# Nanobody substitutions at the surface of the toxin HicA

A loop glutamate, with an arginine and a lysine nearby, marks the charged end of the binding site on the bacterial toxin HicA. The site continues across a proline-bearing loop to a helical surface of aromatic, aliphatic and polar side chains. The binder was a 115-residue nanobody (VHH), and each round modified the current lead, the best design up to that point. All structures and binding outcomes were computed, and none was measured.

Target sequence: MTEKILGQMRREPTNVRFSALLKVCTQYFGEPRRSGTSHAVFKTPWPGDPRVNIQNDNGKAKAYQVRQVLQAIEKLTESQHAR

Starting nanobody: QVQLQESGGGLVQPGGSLRLSCAASGSTFDRNLYGWYRQPPGKQREWVATIAPVGYAVYADSVKGRFAISRDNAKNTVYLQMNDLKPEDTAVYYCNASSGWRESWGQGTQVTVSS

Predicted starting complex, target first:
């Protein structure tokens, strides 16, 4: 399930549902802080960038945030592979 | 509300090893990031390592290759294996549990690396 969503994020970052992105981010980074009616902010294991902040845009995620989430997951995964 | 208890600190010679433990209680262990921070004498607290809920770890550059963070979800415990210790690793080490809206700290455990 998560691997299919990651594939869609890579192939079509402009066509990712907010609910799907929220599930992926929660699995990798834990419980978000919900800010406002349409924002979710996650802690990352590192200080600074990339950040994991996502917004609901009429049911879809914003493409640049999808790309930021992919960068964050790749950074996390690369740290694991070096071990 | 997560409660954290650190243990395993002590005095060690340069080049030695220590394993720190952090027992977590009072909340859902699996949904938090866990990290280790340290405060060297006379300096501000600095980040050491963090382990994500998915089990992947990230390290500060100064400890990469020498320290390893891990988590045991069955025991609700986080570990920091510290190898090849150096005098500059001397600090009070703190366990941290965090999410997007909550953060908890342990009381700290002293690590002293001295010849």
């Amino acid at each position: 399930m998560t691997e299919k969503i990651l594939g869609q994020m890579r192939r079509e970052p402009t066509n990712v549902r907010f609910s799907a992105l929220l599930k992926v981010c929660t699995q990798y980074f834990g419980e978000p802080r919900r800010s406002g009616t349409s924002h979710a902010v996650f802690k990352t294991p590192w200080p600074g960038d990339p950040r994991v902040n996502i917004q609901n845009d009429n049911g879809k995620a914003k493409a640049y945030q999808v790309r930021q989430v992919l960068q964050a997951i790749e950074k996390l995964t690369e740290s694991q592979h070096a071990r | 509300q997560v409660q954290l208890q650190e243990s395993g600190g002590g005095l060690v010679q340069p080049g030695g090893s220590l394993r720190l433990s952090c027992a977590a209680s009072g909340s859902t262990f699996d949904r938090n990031l866990y990290g280790w921070y340290r405060q060297p004498p006379g300096k501000q607290r600095e980040w050491v390592a963090t382990i994500a809920p998915v089990g992947y770890a990230v390290y500060a550059d100064s400890v990469k290759g020498r320290f390893a963070i891990s988590r045991d979800n069955a025991k609700n415990t986080v570990y920091l294996q510290m190898n090849d210790l150096k005098p500059e690793d001397t600090a009070v080490y703190y366990c941290n549990a965090s999410s997007g809206w909550r953060e908890s700290w342990g009381q700290g455990t002293q690590v002293t690396v001295s010849s």

Numbering runs sequentially along each chain rather than by an antibody scheme, and all substitutions belong to the nanobody.

## 1. Arg31Ser + Ser99Asn

Arg31 in CDR1 lay against target Glu31 and formed a salt bridge with it, while Ser99 in CDR3 only grazed target Glu31 and Lys43. The variant was predicted to bind better and became the current lead. Ser31 replaced the salt bridge with a main-chain hydrogen bond to Glu31, Asn99 stayed peripheral, and nanobody Trp101 gained a hydrogen bond to the backbone of target Pro32. The new bonds may have outweighed the lost charge pair, but neither substitution could be credited alone.

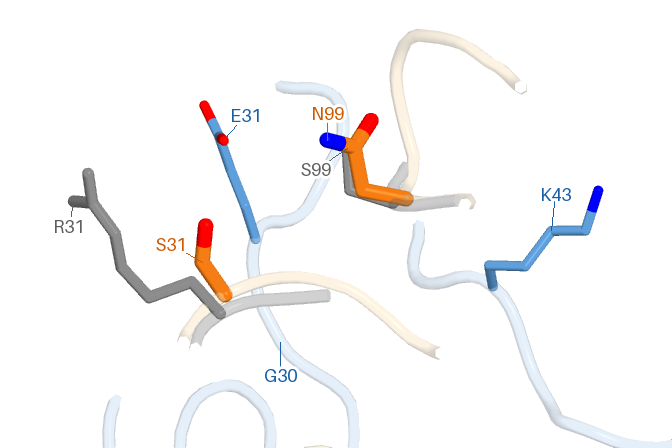
Arg31Ser + Ser99Asn near target Gly30, Glu31 and Lys43, with old side chains in gray, new ones in orange and target residues in blue. Each close-up shows one of several predicted models, with close polar atoms joined by dashes; a bond that most other predictions lack is treated as absent in the text.

## 2. Tyr56His

Tyr56 in CDR2 rested on the helical residues Leu76, Thr77 and Gln80 of the target. The calculation strongly disfavored histidine and gave no reliable complex. A smaller, more polar ring probably covered this partly hydrophobic surface less well.

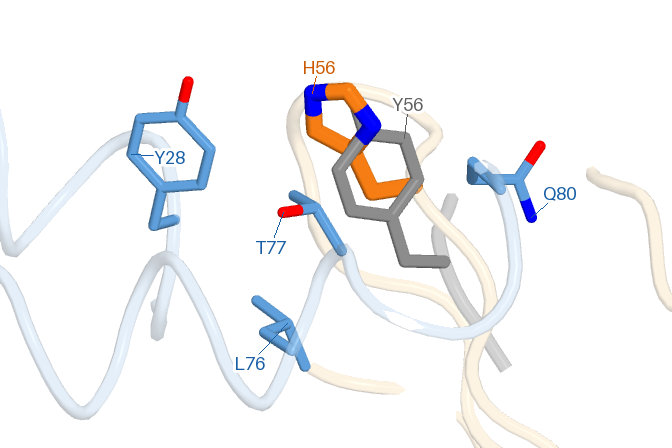
Tyr56His beside target Tyr28, Leu76, Thr77 and Gln80.

## 3. Val54Ala + Asn99Glu + Gly100Ser

Val54 in CDR2 contacted target Tyr28. In CDR3, Asn99 skirted target Glu31 and Lys43, and Gly100 shared a main-chain hydrogen bond with Glu31. This combination ranked far lower, with no dependable binding mode. Alanine offered less nonpolar surface, glutamate could have repelled Glu31, and serine may have restricted a backbone shape available to glycine. Any of these might have been responsible.

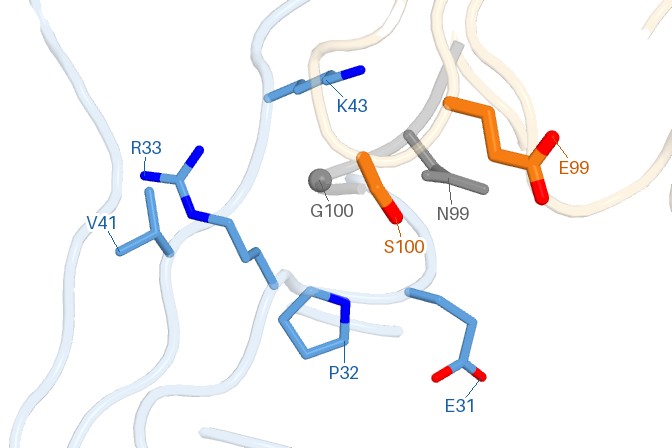
Gly100Ser and Asn99Glu near target Glu31, Pro32, Arg33, Val41 and Lys43.

## 4. Ser31Asp + Val54Thr + Val58Glu

Ser31 was linked to target Glu31 through its backbone, while the CDR2 valines at 54 and 58 lay against target Tyr28 and Pro45, respectively. Predicted binding was much worse, and the nanobody could not be placed with confidence. Plausible causes were an added acid near Glu31 and polar groups at previously hydrophobic contacts, although their effects were not separated.

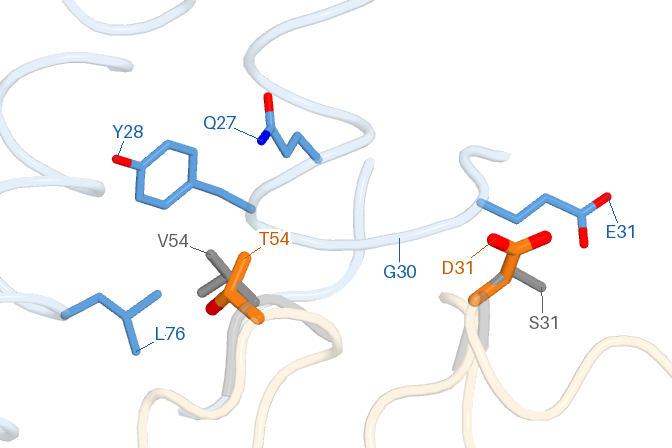
Val54Thr and Ser31Asp, with the variant laid onto the earlier design's pose, near target Gln27, Tyr28, Gly30, Glu31 and Leu76.

## 5. Thr50Phe

Thr50, at the start of CDR2, sat against target Pro45. Phenylalanine ranked far below the current lead and left the binding geometry uncertain. A ring can suit a proline surface, but this position probably had too little room for one.

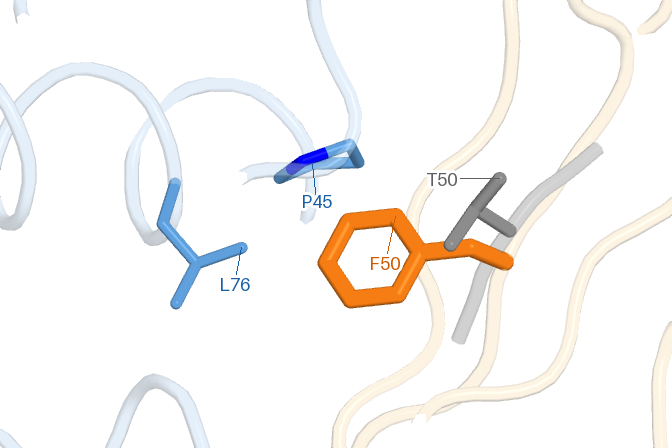
Thr50Phe beside target Pro45 and Leu76.

## 6. Ser31Tyr + Val54Glu

Ser31 supplied a main-chain hydrogen bond to target Glu31, and Val54 covered part of target Tyr28. The pair was predicted to bind more weakly. Tyr31 kept the backbone bond, but Glu54 touched target Gln27 instead of Tyr28. Nanobody Tyr56 gained contact with Tyr28, and Pro53 lost contact with target Gly30. A carboxylate may have suited the aromatic patch poorly, though Tyr31 could also have contributed.

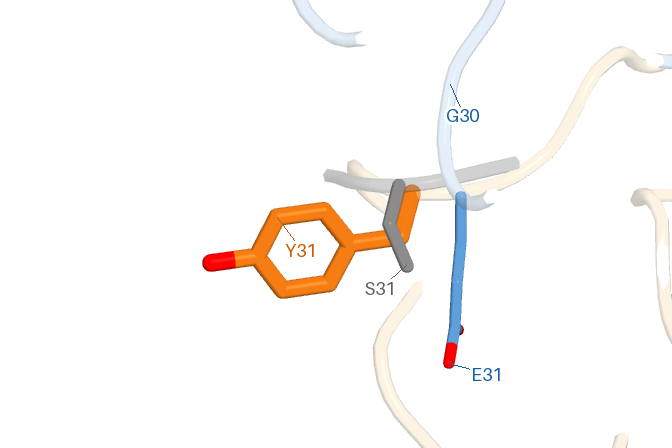
Ser31Tyr beside target Gly30 and Glu31.

## 7. Val54Ile

Val54, whose contact was target Tyr28, was lengthened by one carbon. The ranking was essentially unchanged, and valine was retained. Ile54 reached target Gln27 as well as Tyr28, so a wider footprint did not by itself improve predicted binding.

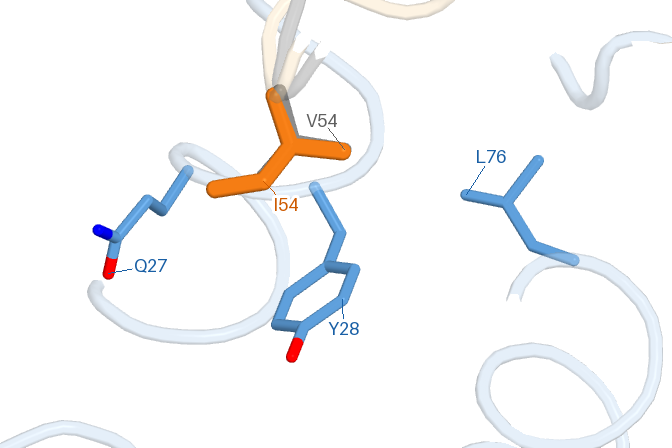
Val54Ile near target Gln27, Tyr28 and Leu76.

## 8. Ala52Gly + Pro53Arg

In CDR2, Ala52 touched target Leu76, and Pro53 lay over target Phe29 and Gly30. The variant was heavily disfavored by the calculation, and no credible arrangement emerged. Removing both the methyl group and the proline ring may have loosened the loop, while arginine brought a long, charged side chain to a largely nonpolar contact.

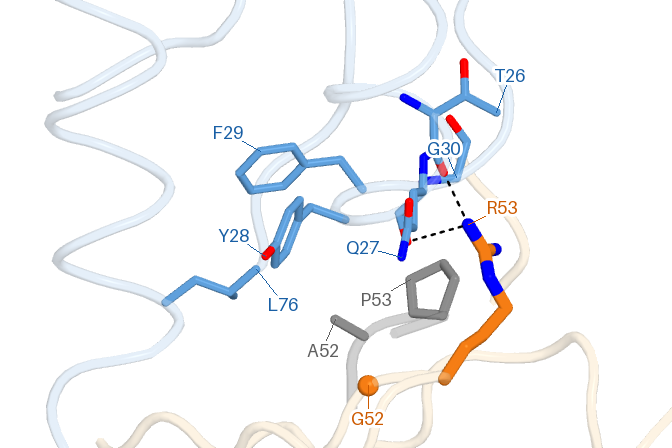
Pro53Arg + Ala52Gly near target Thr26, Gln27, Tyr28, Phe29, Gly30 and Leu76.

## 9. Pro53Val + Tyr56Trp + Ala57Leu

These CDR2 residues met the target at Phe29 and Gly30 (Pro53), at Leu76, Thr77 and Gln80 (Tyr56), and through a backbone hydrogen bond to Gln80 (Ala57). Together the substitutions ranked lower. Val53 and Leu57 preserved the earlier contacts, but Trp56 no longer reached Thr77. Nanobody Ala52 and Trp101 lost their packing against target Leu76 and Glu31, respectively, while Ser98 moved against target Lys43. The added bulk may have shifted the nanobody slightly out of register.

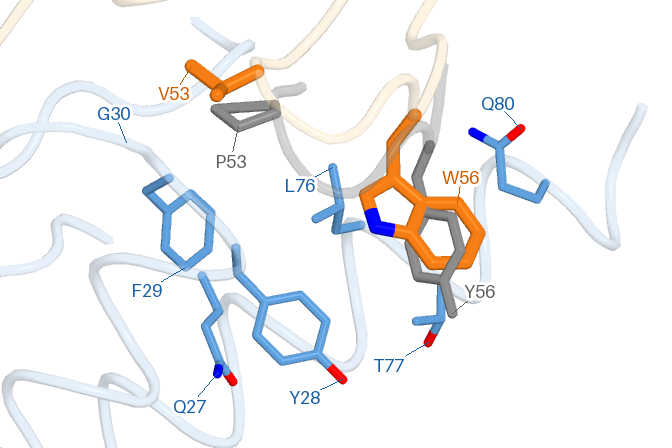
Tyr56Trp and Pro53Val near target Gln27, Tyr28, Phe29, Gly30, Leu76, Thr77 and Gln80.

## 10. Ser98Thr

Ser98 in CDR3 made only glancing contact with target Lys43. With threonine, the nanobody was predicted to bind far worse and had no well-defined placement. That slight contact did not explain the result, although branching next to the backbone may have disturbed the loop.

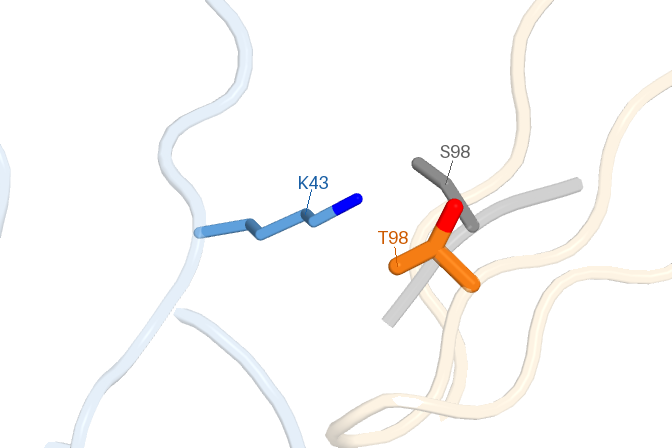
Ser98Thr beside target Lys43.

## 11. Ala52Phe + Val54Ile + Gly55Asp

Within CDR2, Ala52 met target Leu76, Val54 met target Tyr28, and Gly55 brushed target Gln80. The variant ranked much lower and yielded no trustworthy complex. Because Val54Ile alone had been neutral, the likelier causes were crowding by Phe52, loss of glycine's flexibility at 55, or both.

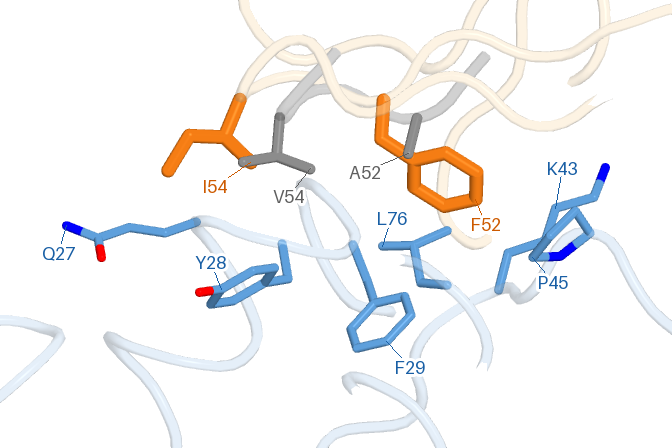
Ala52Phe and Val54Ile near target Gln27, Tyr28, Phe29, Lys43, Pro45 and Leu76.

## 12. Val54Leu

Val54, still resting on target Tyr28, was exchanged for a side chain that branches farther from the backbone. The calculation favored leucine, and this design became the current lead. Leu54 contacted target Gln27 and Tyr28. Nanobody Pro53 and Tyr56 also closed onto Tyr28, with Pro53 leaving target Gly30. Isoleucine had reached the same residues without benefit, which suggested that leucine's shape let the surrounding loop settle more closely.

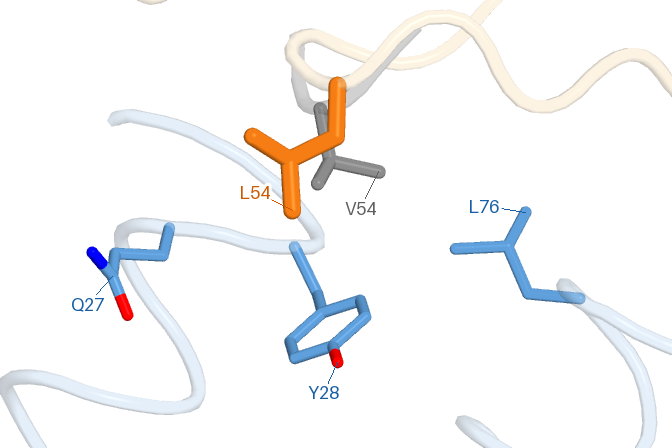
Val54Leu near target Gln27, Tyr28 and Leu76.

## 13. Leu33Ile + Asn99Ser

Leu33 in CDR1 spanned target Phe29, Lys43 and Thr44, and Asn99 by now lay against target Glu31. The substitutions were predicted to weaken binding greatly. Ile33 lost Thr44, and Ser99 only grazed Glu31. The main-chain bond from nanobody Ser31 to Glu31 disappeared, as did the contact between nanobody Pro53 and target Tyr28. New packing and a hydrogen bond from Ser98 to target Lys43 evidently did not compensate. Either substitution could have unsettled the fit.

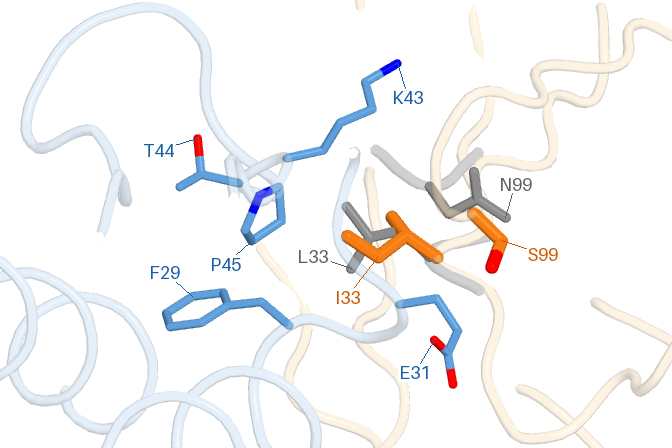
Leu33Ile + Asn99Ser near target Phe29, Glu31, Lys43, Thr44 and Pro45.

## 14. Ser31Arg + Tyr56Phe + Trp101Arg

Ser31 held its backbone bond to target Glu31, Tyr56 contacted target Tyr28, Leu76, Thr77, Gln80 and Ala82, and Trp101 in CDR3 leaned on target Arg33. This variant was predicted to bind more tightly and took over as the current lead. Both arginines packed against Glu31 and formed salt bridges with it, while Arg31 kept the backbone bond and Arg101 kept the Arg33 contact. Phe56 lost only Ala82, and nanobody Leu33 gained target Pro45.

Charge pairing was a plausible source of the gain, but no substitution was isolated. Arg31 had been removed in the favorable round 1, so its value may have depended on its surroundings.

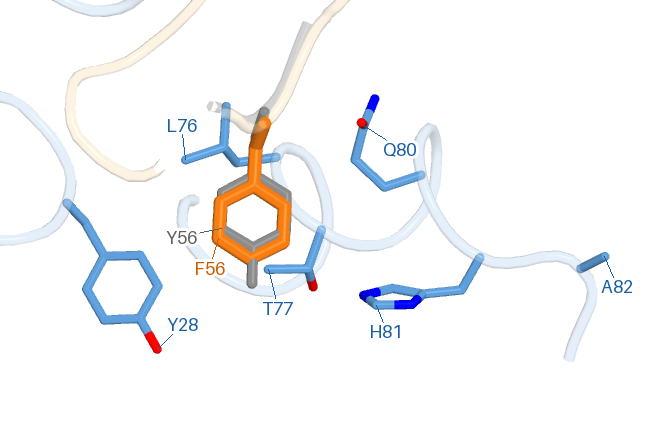
Tyr56Phe near target Tyr28, Leu76, Thr77, Gln80, His81 and Ala82.

## 15. Asn99Val

Asn99 sat against target Glu31. Valine dropped the design far down the ranking, and no convincing complex was obtained. A branched, nonpolar side chain probably suited the charged surroundings or the CDR3 backbone less well than the amide did.

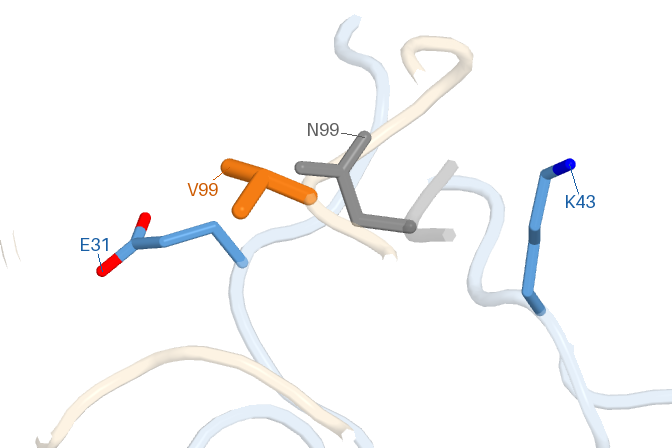
Asn99Val beside target Glu31 and Lys43.

## 16. Arg101Lys

Arg101 contacted target Glu31 and Arg33 and was salt-bridged to the glutamate. Lysine made no appreciable difference to predicted binding, so arginine stayed. Lys101 reproduced the contacts and the salt bridge, suggesting that either long, positively charged side chain could serve here.

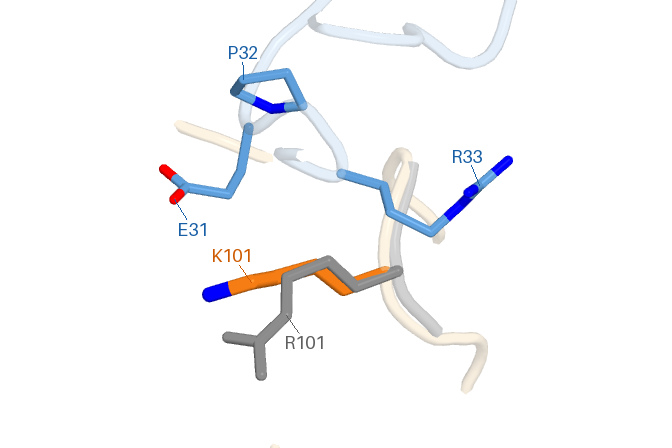
Arg101Lys near target Glu31, Pro32 and Arg33.

## 17. Pro53Tyr + Ala57Thr + Arg101Tyr

Pro53 lay against target Tyr28 and Phe29, the Ala57 backbone hydrogen-bonded to target Ser79 and Gln80, and Arg101 paired with target Glu31 while touching Arg33. The combination was strongly disfavored, and its position on the target remained unresolved. Tyr101 could not keep the salt bridge, and the larger residues at 53 and 57 may have distorted CDR2, but their individual costs were unknown.

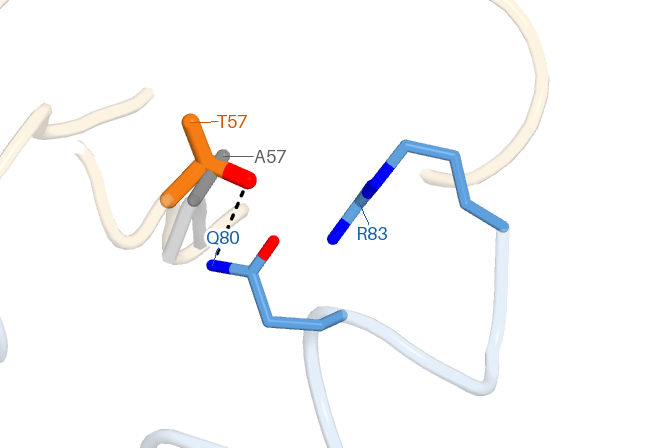
Ala57Thr near target Gln80 and Arg83.

## The resulting design

The best design came from round 14 and ranked far above the starting nanobody, with a moderately confident predicted interface. It carried Val54Leu, Tyr56Phe, Ser99Asn and Trp101Arg, with position 31 restored to arginine.

Final nanobody: QVQLQESGGGLVQPGGSLRLSCAASGSTFDRNLYGWYRQPPGKQREWVATIAPLGFAVYADSVKGRFAISRDNAKNTVYLQMNDLKPEDTAVYYCNASNGRRESWGQGTQVTVSS

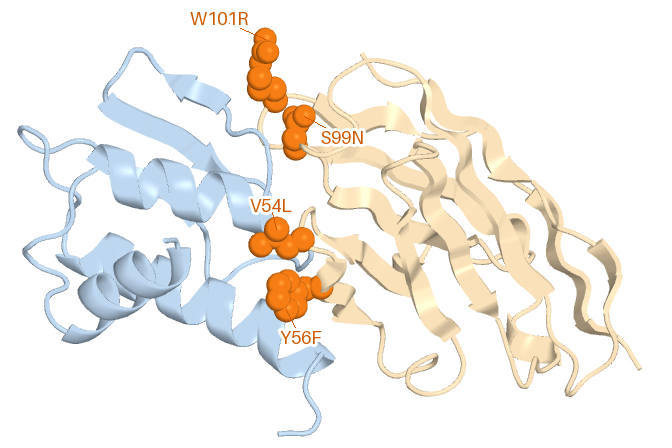
The whole final complex, with the target in pale blue, the nanobody in pale orange and side chains that differ from the start as orange spheres.

## What the predictions favor against HicA

Around target Glu31, the predictions favored arginine or lysine at nanobody position 101 and asparagine at 99, alongside backbone hydrogen bonds from position 31 and Gly100. Arginine at 31 added a salt bridge in the best design, although serine also appeared in earlier leads.

On the surface formed by target Tyr28, Phe29 and Leu76, they favored closely fitted nonpolar groups: leucine at 54 and phenylalanine or tyrosine at 56, with Ala52 and Pro53 retained. Nanobody Leu33, Thr50 and Val58 covered target Pro45, and the Ala57 backbone bonded to target Ser79 and Gln80.

The clearest substitutions to avoid were phenylalanine at 50, histidine at 56, threonine at 98 and valine at 99, each strongly disfavored alone. Evidence from combinations argued more tentatively against acids near target Glu31, small or polar residues at 54, isoleucine at 33, and replacing Ala52, Pro53 or the glycines at 55 and 100.